# Redesigning a Minibinder for a DUF3224 Protein

The target is a DUF3224 domain-containing protein from Micromonosporaceae.

Target sequence: MTERATGTFTTAFEPLTSDDETIGRMRVRKTISGDLTGSGVAEMMSVGTAVEGSAGYVAIDRITGTLGGRQGSFVLQHFGLMARGQGTLTVSVVPDSGTGELTGLTGFFDIVNENGVHTYTFDYELS

Starting binder sequence: DLEAELEELLEEAEELGIEVEVEFESADDRSGRIRRAVEERPDAYRALIRALRFLIALYRMMRRR

Computed backbone of the complex, before any changes:
């Protein structure tokens, strides 16, 4: 049975240097509110191109908190591609990354920026 | 002017709700803080510009109206 959590989050991005300057690296810290409440820390790698709005990124994002009254942690994997300002973003729970009451968690995040507010919809299952 | 570019990028990032952590010395305006960061850590300055350009593009893609 698929469940749905919604809420908001804030982020703080810490740029990092890299040996290959064409590859961007950032550490990301999140504070998450709503049906999922907790914190996250992520490592992000990205590449921009000479074409405005064409870029890509990947990230590994560990979340610790409470989801619908269940406590634990889990890992999200981000995969984003942009082509001239349009694109896709897939944010998925890494299989078997759930701990505690979140053991067996699977699901997908959808993230939207609305008027400077970051909102999420997390469609998930516990098996 | 790289300093002017950074100021513009920071203003745009604020409009999109993007928060970027940068070490600044206290008490100066934003352009003063940015200038000192560039002088002390040119590699960090370049990383910051790169991060801001990418994040602005990403957050614009994530907008819905």
């Amino acid at each position: 049975m698929t469940e749905r959590a919604t809420g908001t989050f804030t982020t703080a991005f810490e740029p990092l240097t890299s040996d290959d300057e064409t590859i961007g690296r950032m550490r990301v810290r999140k504070t998450i509110s709503g049906d999922l409440t907790g914190s996250g820390v992520a490592e992000m790698m990205s590449v921009g191109t000479a074409v405005e709005g064409s870029a890509g990124y990947v990230a590994i994002d560990r979340i610790t908190g409470t989801l619908g009254g269940r406590q634990g942690s889990f890992v999200l994997q981000h995969f984003g591609l942009m082509a001239r300002g349009q694109g896709t973003l897939t944010v998925s729970v890494v299989p078997d990354s759930g701990t505690g009451e979140l053991t067996g968690l699977t699901g997908f995040f959808d993230i939207v920026n609305e008027n400077g507010v970051h909102t999420y919809t997390f469609d998930y299952e516990l098996s | 002017d790289l300093e002017a570019e950074l100021e513009e990028l920071l203003e745009e990032a604020e409009e999109l709700g993007i928060e970027v952590e940068v070490e600044f010395e206290s008490a100066d305006d934003r352009s003063g803080r940015i200038r000192r960061a560039v002088e002390e850590r040119p590699d960090a300055y370049r990383a910051l510009i790169r991060a801001l350009r990418f994040l602005i593009a990403l957050y614009r893609m994530m907008r819905r109206r």

All the structures here, and every verdict on whether a change helps, hurts or leaves binding alone, were computed rather than measured.

## R50E

The starting design was the first incumbent. This variant replaced arginine with glutamate at position 50, on the binder's third helix. The predicted effect was neutral, so the incumbent stayed.

R50 had rested on the target's E21 and hydrogen-bonded to its backbone. E50 made no lasting contact with the target, and neighboring A51 drew away from the target's P15. Since losing the arginine's contacts cost nothing visible, they probably contributed little in this design.

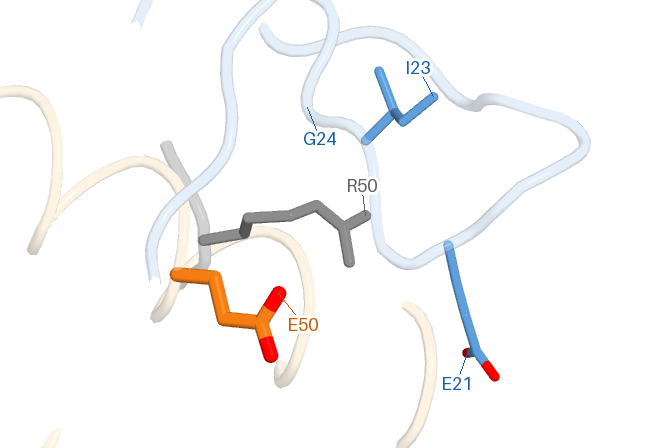
Close-up of R50E, with the old side chain in gray, the new one in orange and the target's E21, I23 and G24 in blue. The close-ups each come from a single predicted structure, whose polar contacts are dashed; the text follows the consensus of the predictions, so the two can differ.

## E21S/L48A/Y59L/R64F

Four changes came together here: one in the loop after helix 1 (E21S), two on helix 3 (L48A and Y59L) and one near the C-terminus (R64F). The variant ranked lower than the incumbent, which was kept.

In the incumbent, the binder's E21 paired backbone to backbone with the target's F13 and formed a salt bridge with R29, though it also sat near the like-charged E14. Y59 hydrogen-bonded to T11 and lay against F13, N113 and H118. L48 made only slight contact with P15, and R64 had no steady partner. The model could not place the new variant reliably, so its contacts cannot explain the result. Serine does lack the charge needed for a salt bridge, and leucine has neither tyrosine's ring nor its hydroxyl.

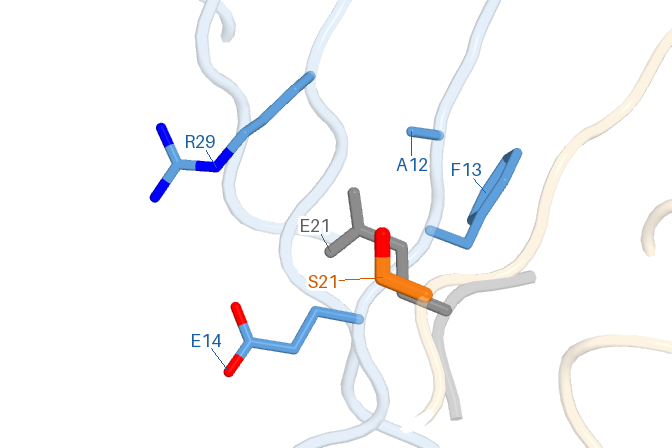
Close-up of E21S, with the target's A12, F13, E14 and R29.

## L16A/L48F/A57E/R63Y

This set changed L16 at the end of helix 1 and three positions along helix 3. It was predicted to destabilize the complex, and the incumbent stayed.

Beforehand, L16 used its backbone to hydrogen-bond with the target's N113. The other three side chains only grazed the target: L48 at P15, A57 at M82 and R63 at N113. Again the model gave no dependable placement, so the contacts do not say which change mattered.

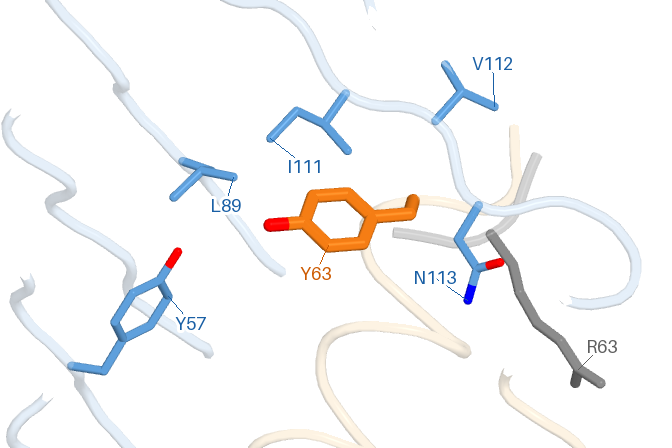
Close-up of R63Y, with the target's Y57, L89, I111, V112 and N113.

## A51Q

One change, on helix 3, swapped a small alanine for a longer, polar glutamine. The predicted effect was positive, and A51Q was carried forward.

A51 had touched the target's P15 and M26. Q51 kept M26, added G24 and hydrogen-bonded through its side chain to the backbone of R25. Nearby, F54 lost its contact with M26, and the binder's E21 moved from A12 to E14. The likely gain is reach: glutamine is long enough to touch more of this strand and polar enough to bond with its backbone.

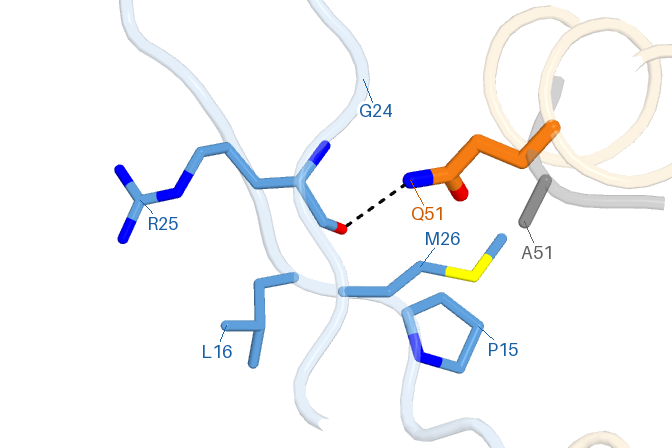
Close-up of A51Q, with the target's P15, L16, G24, R25 and M26.

## E19Y/L48I/Y59V/M61F

One loop change, E19Y, joined three on helix 3. The variant ranked lower, so the A51Q design remained the incumbent.

Y19 kept the backbone pairing with the target's F13 that E19 had made. I48 lost L48's contact with P15. F61 held on to M82 and G87 and added Q86 and T88. V59, however, gave up Y59's hydrogen bonds to T11 and H118 and its contact with F13, keeping only N113 and H118. M62 also lost its backbone pairing with N113. Valine's small, non-aromatic side chain may have been a poor stand-in for tyrosine, but the four changes were not separated.

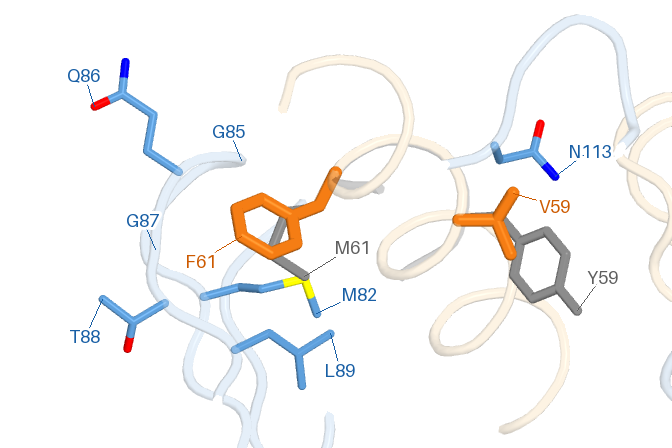
Close-up of M61F and Y59V, with the target's M82, G85, Q86, G87, T88, L89 and N113.

## F54V/A57Y/Y59F/M62L

All four changes fell on helix 3. Together they were predicted to stabilize the complex, and this variant became the incumbent.

V54 was smaller than F54 and kept S46 and A55 while letting go of Y57 and M82. A57 had only brushed G53 and M82, whereas Y57 lay against E52 and G53 and hydrogen-bonded to E52. F59 lost the tyrosine's hydrogen bonds to T11 and H118 but stayed against F13 and H118, with its backbone now bonded to N113. L62 traded N113 for L89 as a packing partner, stayed on I111 and kept its backbone pairing with N113. The new tyrosine's larger contact is a plausible contributor, though credit belongs to the set.

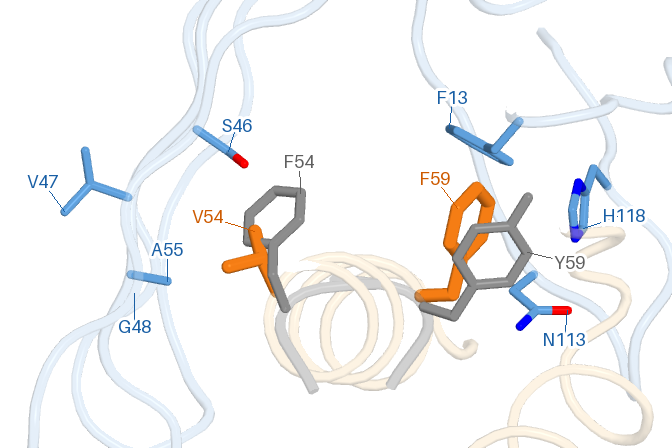
Close-up of F54V and Y59F, with the target's F13, S46, V47, G48, A55, N113 and H118.

## L16E/Y57F/L58A/R64H

This variant changed L16 at the end of helix 1, Y57 and L58 on helix 3, and R64 near the C-terminus. It ranked far lower than the incumbent, which stayed.

E16 bonded to N113 through its side chain and kept the backbone bond to H118. F57 lost the tyrosine's hydrogen bond to E52, though it still touched G53 and gained M82. L58 had covered the target's Y57 and M82, while A58 was left with a faint touch on M82. H64 had no steady contact. Shrinking leucine to alanine probably uncovered hydrophobic surface, but no single change can be blamed.

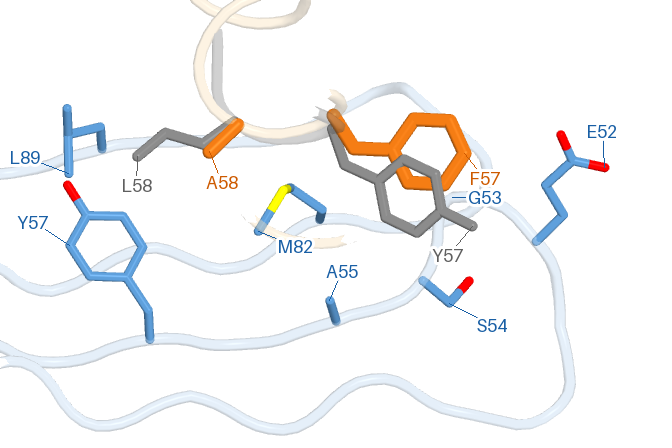
Close-up of Y57F and L58A, with the target's E52, G53, S54, A55, Y57, M82 and L89.

## L16M/Q51R/L62K/R64S

The changes here sat at the end of helix 1, at two helix 3 positions and near the C-terminus. The predicted effect was negative, and nothing was carried forward.

R51 looked well connected: it formed a salt bridge with the target's E21, hydrogen-bonded to the backbone of L16 and still touched G24 and M26. M16, though, lost the backbone bonds to N113 and H118. K62 left L89 and I111, and its backbone pairing moved from N113 to G85 and G87. S64 gained a backbone pairing with G87. Putting a charged lysine where leucine had met hydrophobic residues may have outweighed the gains, though the set does not prove it.

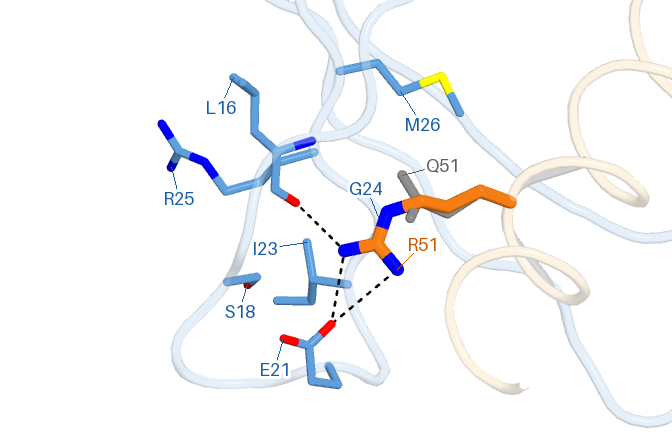
Close-up of Q51R, with the target's L16, S18, E21, I23, G24, R25 and M26.

## L48F/R50A/Y57E/L62I

Four helix 3 positions changed at once. This variant was predicted to bind less well, and the incumbent held.

F48 stayed on P15, as L48 had. A50 lost the arginine's salt bridge and backbone hydrogen bond to the target's E21. E57 still touched G53, but its negative charge now sat near the target's E52, where Y57 had made a hydrogen bond. I62 kept I111 and the backbone pairing with N113, but exchanged L89 for V112 and N113. Repulsion between the two glutamates is one likely cost among several possible ones.

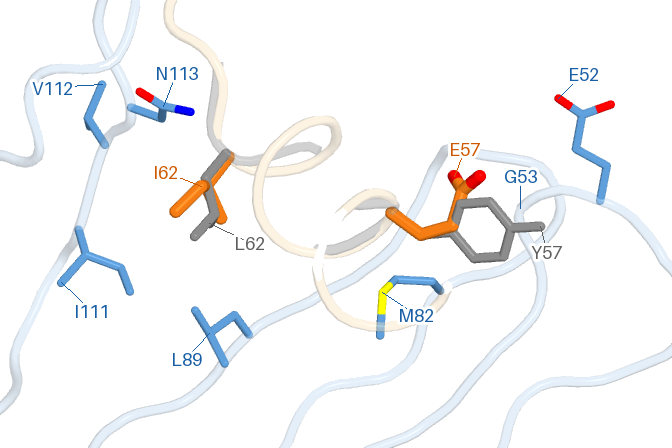
Close-up of L62I and Y57E, with the target's E52, G53, M82, L89, I111, V112 and N113.

## L62F

This single change put a larger, aromatic side chain near the end of helix 3. It ranked lower, so leucine stayed at 62.

F62 kept all of L62's contacts, with L89, I111 and the backbone of N113, and added V112. Elsewhere, L16's backbone lost H118, while Y57 and R60 both lost their polar contacts with E52. The extra bulk may have disturbed the surrounding fit, since the local contacts alone would not suggest a loss.

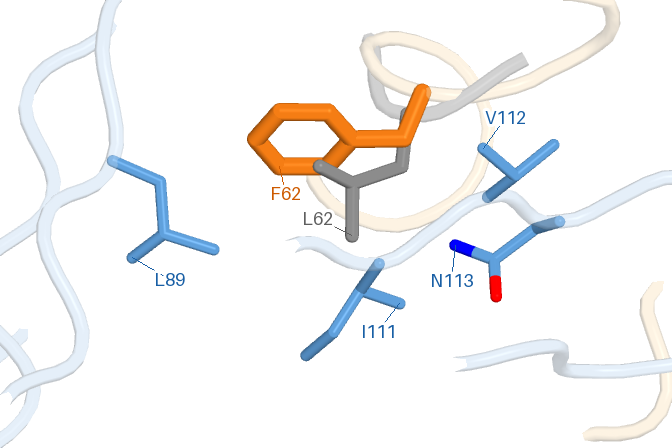
Close-up of L62F, with the target's L89, I111, V112 and N113.

## L16Y/L48R/R50Q/F59W

One change at the end of helix 1 accompanied three on helix 3. The variant was predicted to destabilize the complex strongly, and the incumbent stayed.

Y16 kept its backbone bond to H118 but lost the one to N113. R48 still touched P15. Q50 gave up R50's bonds to the target's E21 for a light touch on G48 and T49. W59 reached F9, I111 and N113 and stayed on H118, but lost F13. The larger tryptophan may fit less well than phenylalanine, yet the contacts do not settle which change did the damage.

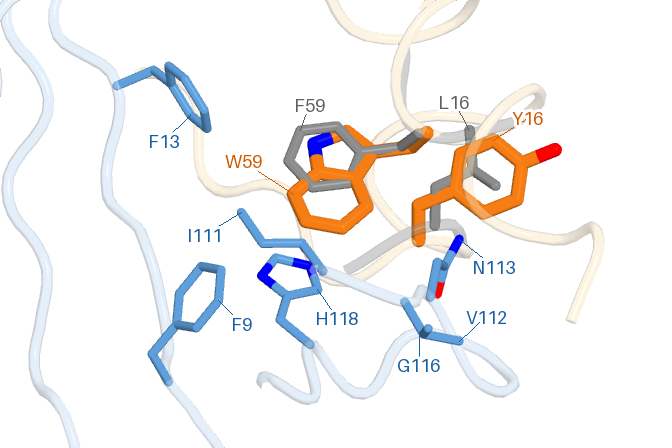
Close-up of F59W and L16Y, with the target's F9, F13, I111, V112, N113, G116 and H118.

## V22L/A44F/Q51M/L58F

A loop change, V22L, joined three on helix 3. The predicted effect was positive, and all four changes were carried forward.

L22 barely met P15, where V22 had met nothing. A44 had also been idle, but F44 covered P15 and T17. M51 gave up glutamine's hydrogen bond to R25's backbone, yet lay along G24, R25 and M26. F58 kept L58's partners, Y57 and M82, and added A55, G80 and L81. The binder's Y57 lost its hydrogen bond to E52 but gained A55 and M82. Wider hydrophobic contact probably helped, though the share of each change is unknown.

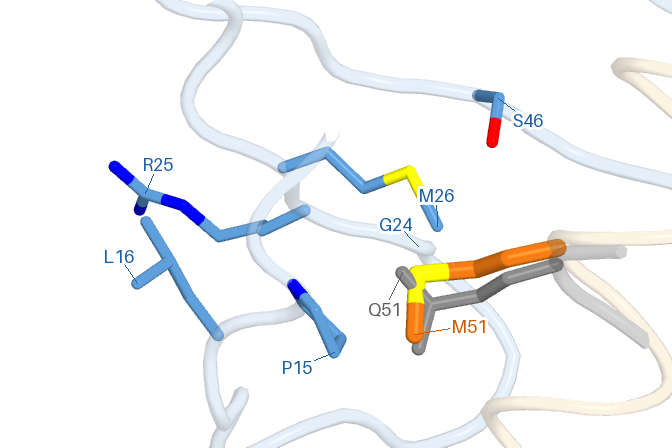
Close-up of Q51M, with the target's P15, L16, G24, R25, M26 and S46.

## E15Q/E19D/L48V/Y57W

Changes on helix 1, in the following loop and at two helix 3 positions were tried together. The variant ranked level with the incumbent and was not adopted.

Q15 grazed N115 and G116 just as E15 had. D19 kept the backbone pairing with F13 but lost A12, and V48 stayed on P15. W57 held E52, G53, A55 and M82 and added S54, but lost Y57's hydrogen bond to G53's backbone. Both side chains at 57 are large aromatics, which may be why the exchange was tolerated.

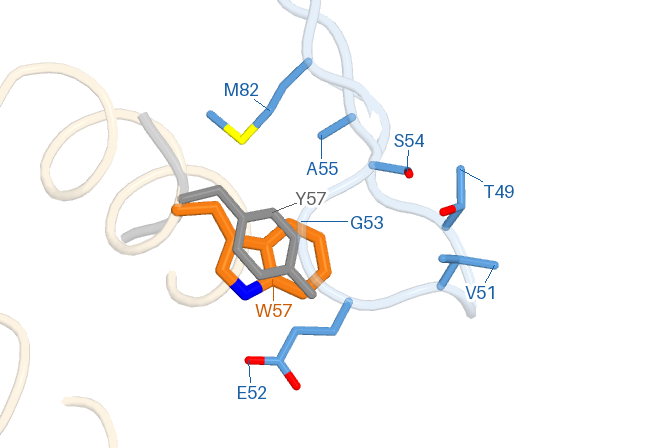
Close-up of Y57W, with the target's T49, V51, E52, G53, S54, A55 and M82.

## A47N

This helix 3 change replaced a small alanine with a polar asparagine. It was predicted to make no real difference, and the incumbent stayed.

A47 had made slight contact with the target's E21. N47 did the same and brushed I23 and G24 as well. Such light contacts probably carry little weight.

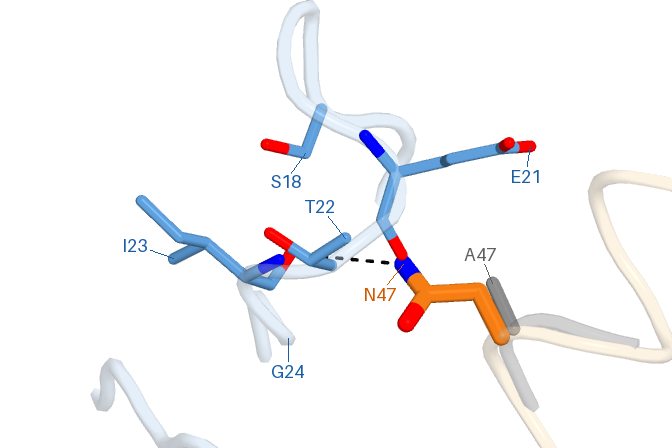
Close-up of A47N, with the target's S18, E21, T22, I23 and G24.

## L16H

Here the leucine closing helix 1 became histidine. The predicted effect was again neutral, so L16 remained.

L16 bonded to N113 and H118 through its backbone. H16 kept the H118 bond and reached N113 with its side chain instead. G17 lost its own backbone bond to H118, and F59 shifted from F13 toward N113. Keeping a polar link to N113 may explain why so little changed.

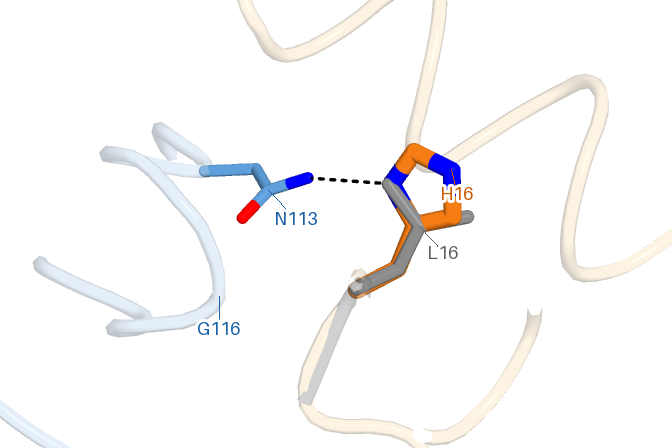
Close-up of L16H, with the target's N113 and G116.

## E15R/R50E/V54S/F59L

One helix 1 change was combined with three on helix 3. This variant ranked far lower, and the incumbent was kept.

R15 touched N115 and G116 as lightly as E15 had. E50 lost R50's hydrogen bond to the backbone of the target's E21. S54 only skimmed V47, G48 and A55, where V54 had rested on S46 and A55. L59 lost F13 and the backbone bond to N113, and L55 came away from M26 and M44. The smaller, polar serine and the non-aromatic leucine probably weakened hydrophobic contact, but their effects were not separated.

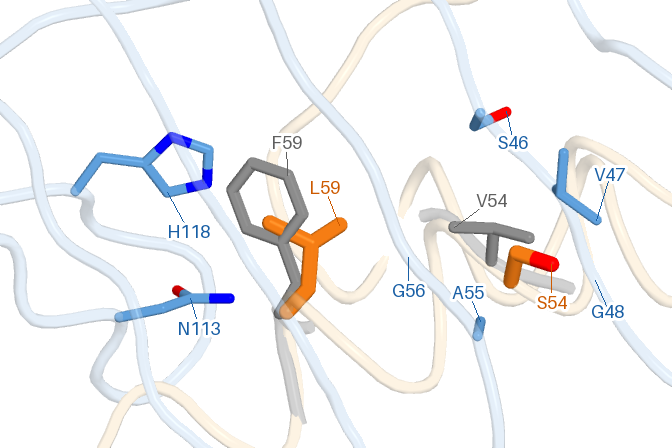
Close-up of V54S and F59L, with the target's S46, V47, G48, A55, G56, N113 and H118.

## L55E

This single change placed a negative charge in the middle of helix 3. It was predicted to weaken binding, and L55 stayed.

L55 touched F13, M26 and M44, and E55 kept all but M26. The likely problem is the partners: a charged side chain gains little from a phenylalanine and a methionine.

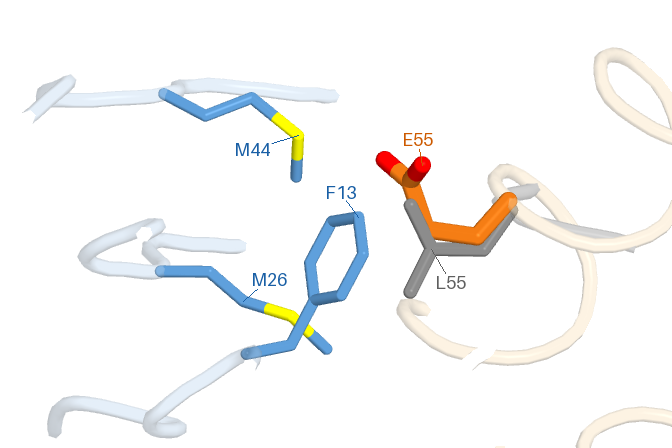
Close-up of L55E, with the target's F13, M26 and M44.

## V20I

This loop change made a hydrophobic side chain slightly larger. The variant ranked about even with the incumbent, which was retained.

V20 touched P15, and I20 added F13. At the same time, F44 lost T17 and R65 lost V112. The small gain and the small losses may simply have offset each other.

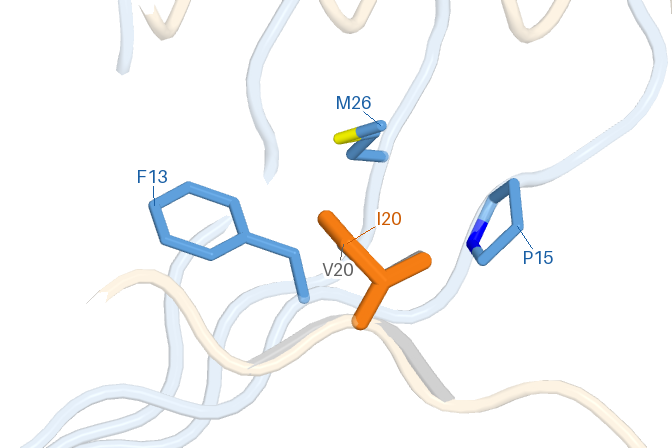
Close-up of V20I, with the target's F13, P15 and M26.

## M61R

The change put a long, positively charged side chain on helix 3. Its predicted effect was negative, and methionine was kept.

M61 lay against M82, G87 and T88. R61 stayed on M82 and bonded to the backbone of G85, but lost G87 and T88, while L16's backbone lost H118. The new hydrogen bond apparently did not repay the loss of an uncharged, hydrophobic side chain.

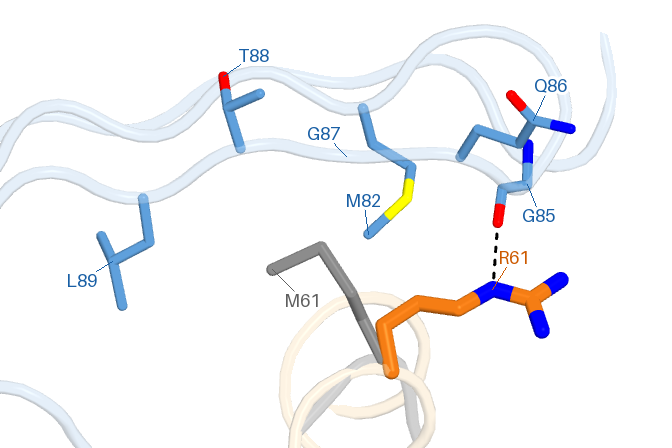
Close-up of M61R, with the target's M82, G85, Q86, G87, T88 and L89.

## The best design

The highest-ranked design was the V22L/A44F/Q51M/L58F variant, which also carried F54V, A57Y, Y59F and M62L from earlier. It ranked far above the starting design, with a confidently predicted interface.

Final binder sequence: DLEAELEELLEEAEELGIEVELEFESADDRSGRIRRAVEERPDFYRALIRMLRVLIYFFRMLRRR

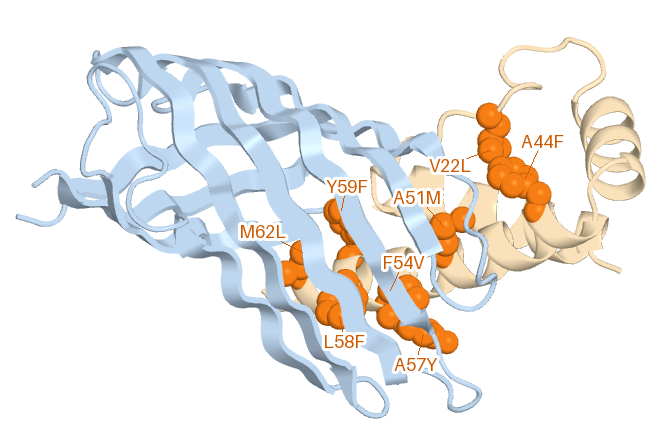
The whole final complex, with the target in pale blue, the binder in pale orange and the side chains that differ from the start shown as orange spheres.

## What this target wants from a binder

The predictions favor a mostly hydrophobic face on helix 3. The clearest evidence comes from single changes: leucine at 55 outranked glutamate, methionine at 61 outranked arginine, and leucine at 62 outranked phenylalanine. Position 51 wants length, since glutamine beat alanine on its own. Methionine later arrived there in a successful set, while arginine appeared in an unsuccessful one.

Other preferences are less certain because changes came together. Phenylalanine at 58 and 44 arrived with a gain, as did valine at 54. Phenylalanine also looks best at 59, where leucine, valine and tryptophan all appeared in lower-ranked sets. Position 57 seems to suit tyrosine or tryptophan, while glutamate there risks repulsion from the target's E52.

Some positions look forgiving. On their own, V20I, A47N and L16H changed little, as did R50E in the starting design. The loop's backbone pairing with the target's F13, through E19 and E21, is worth preserving, as is L62's with N113.

What the predictions advise against is charge facing the target's hydrophobic residues, and trading broad contact for one new polar bond. More contacts are no guarantee either: L62F gained one and still ranked lower.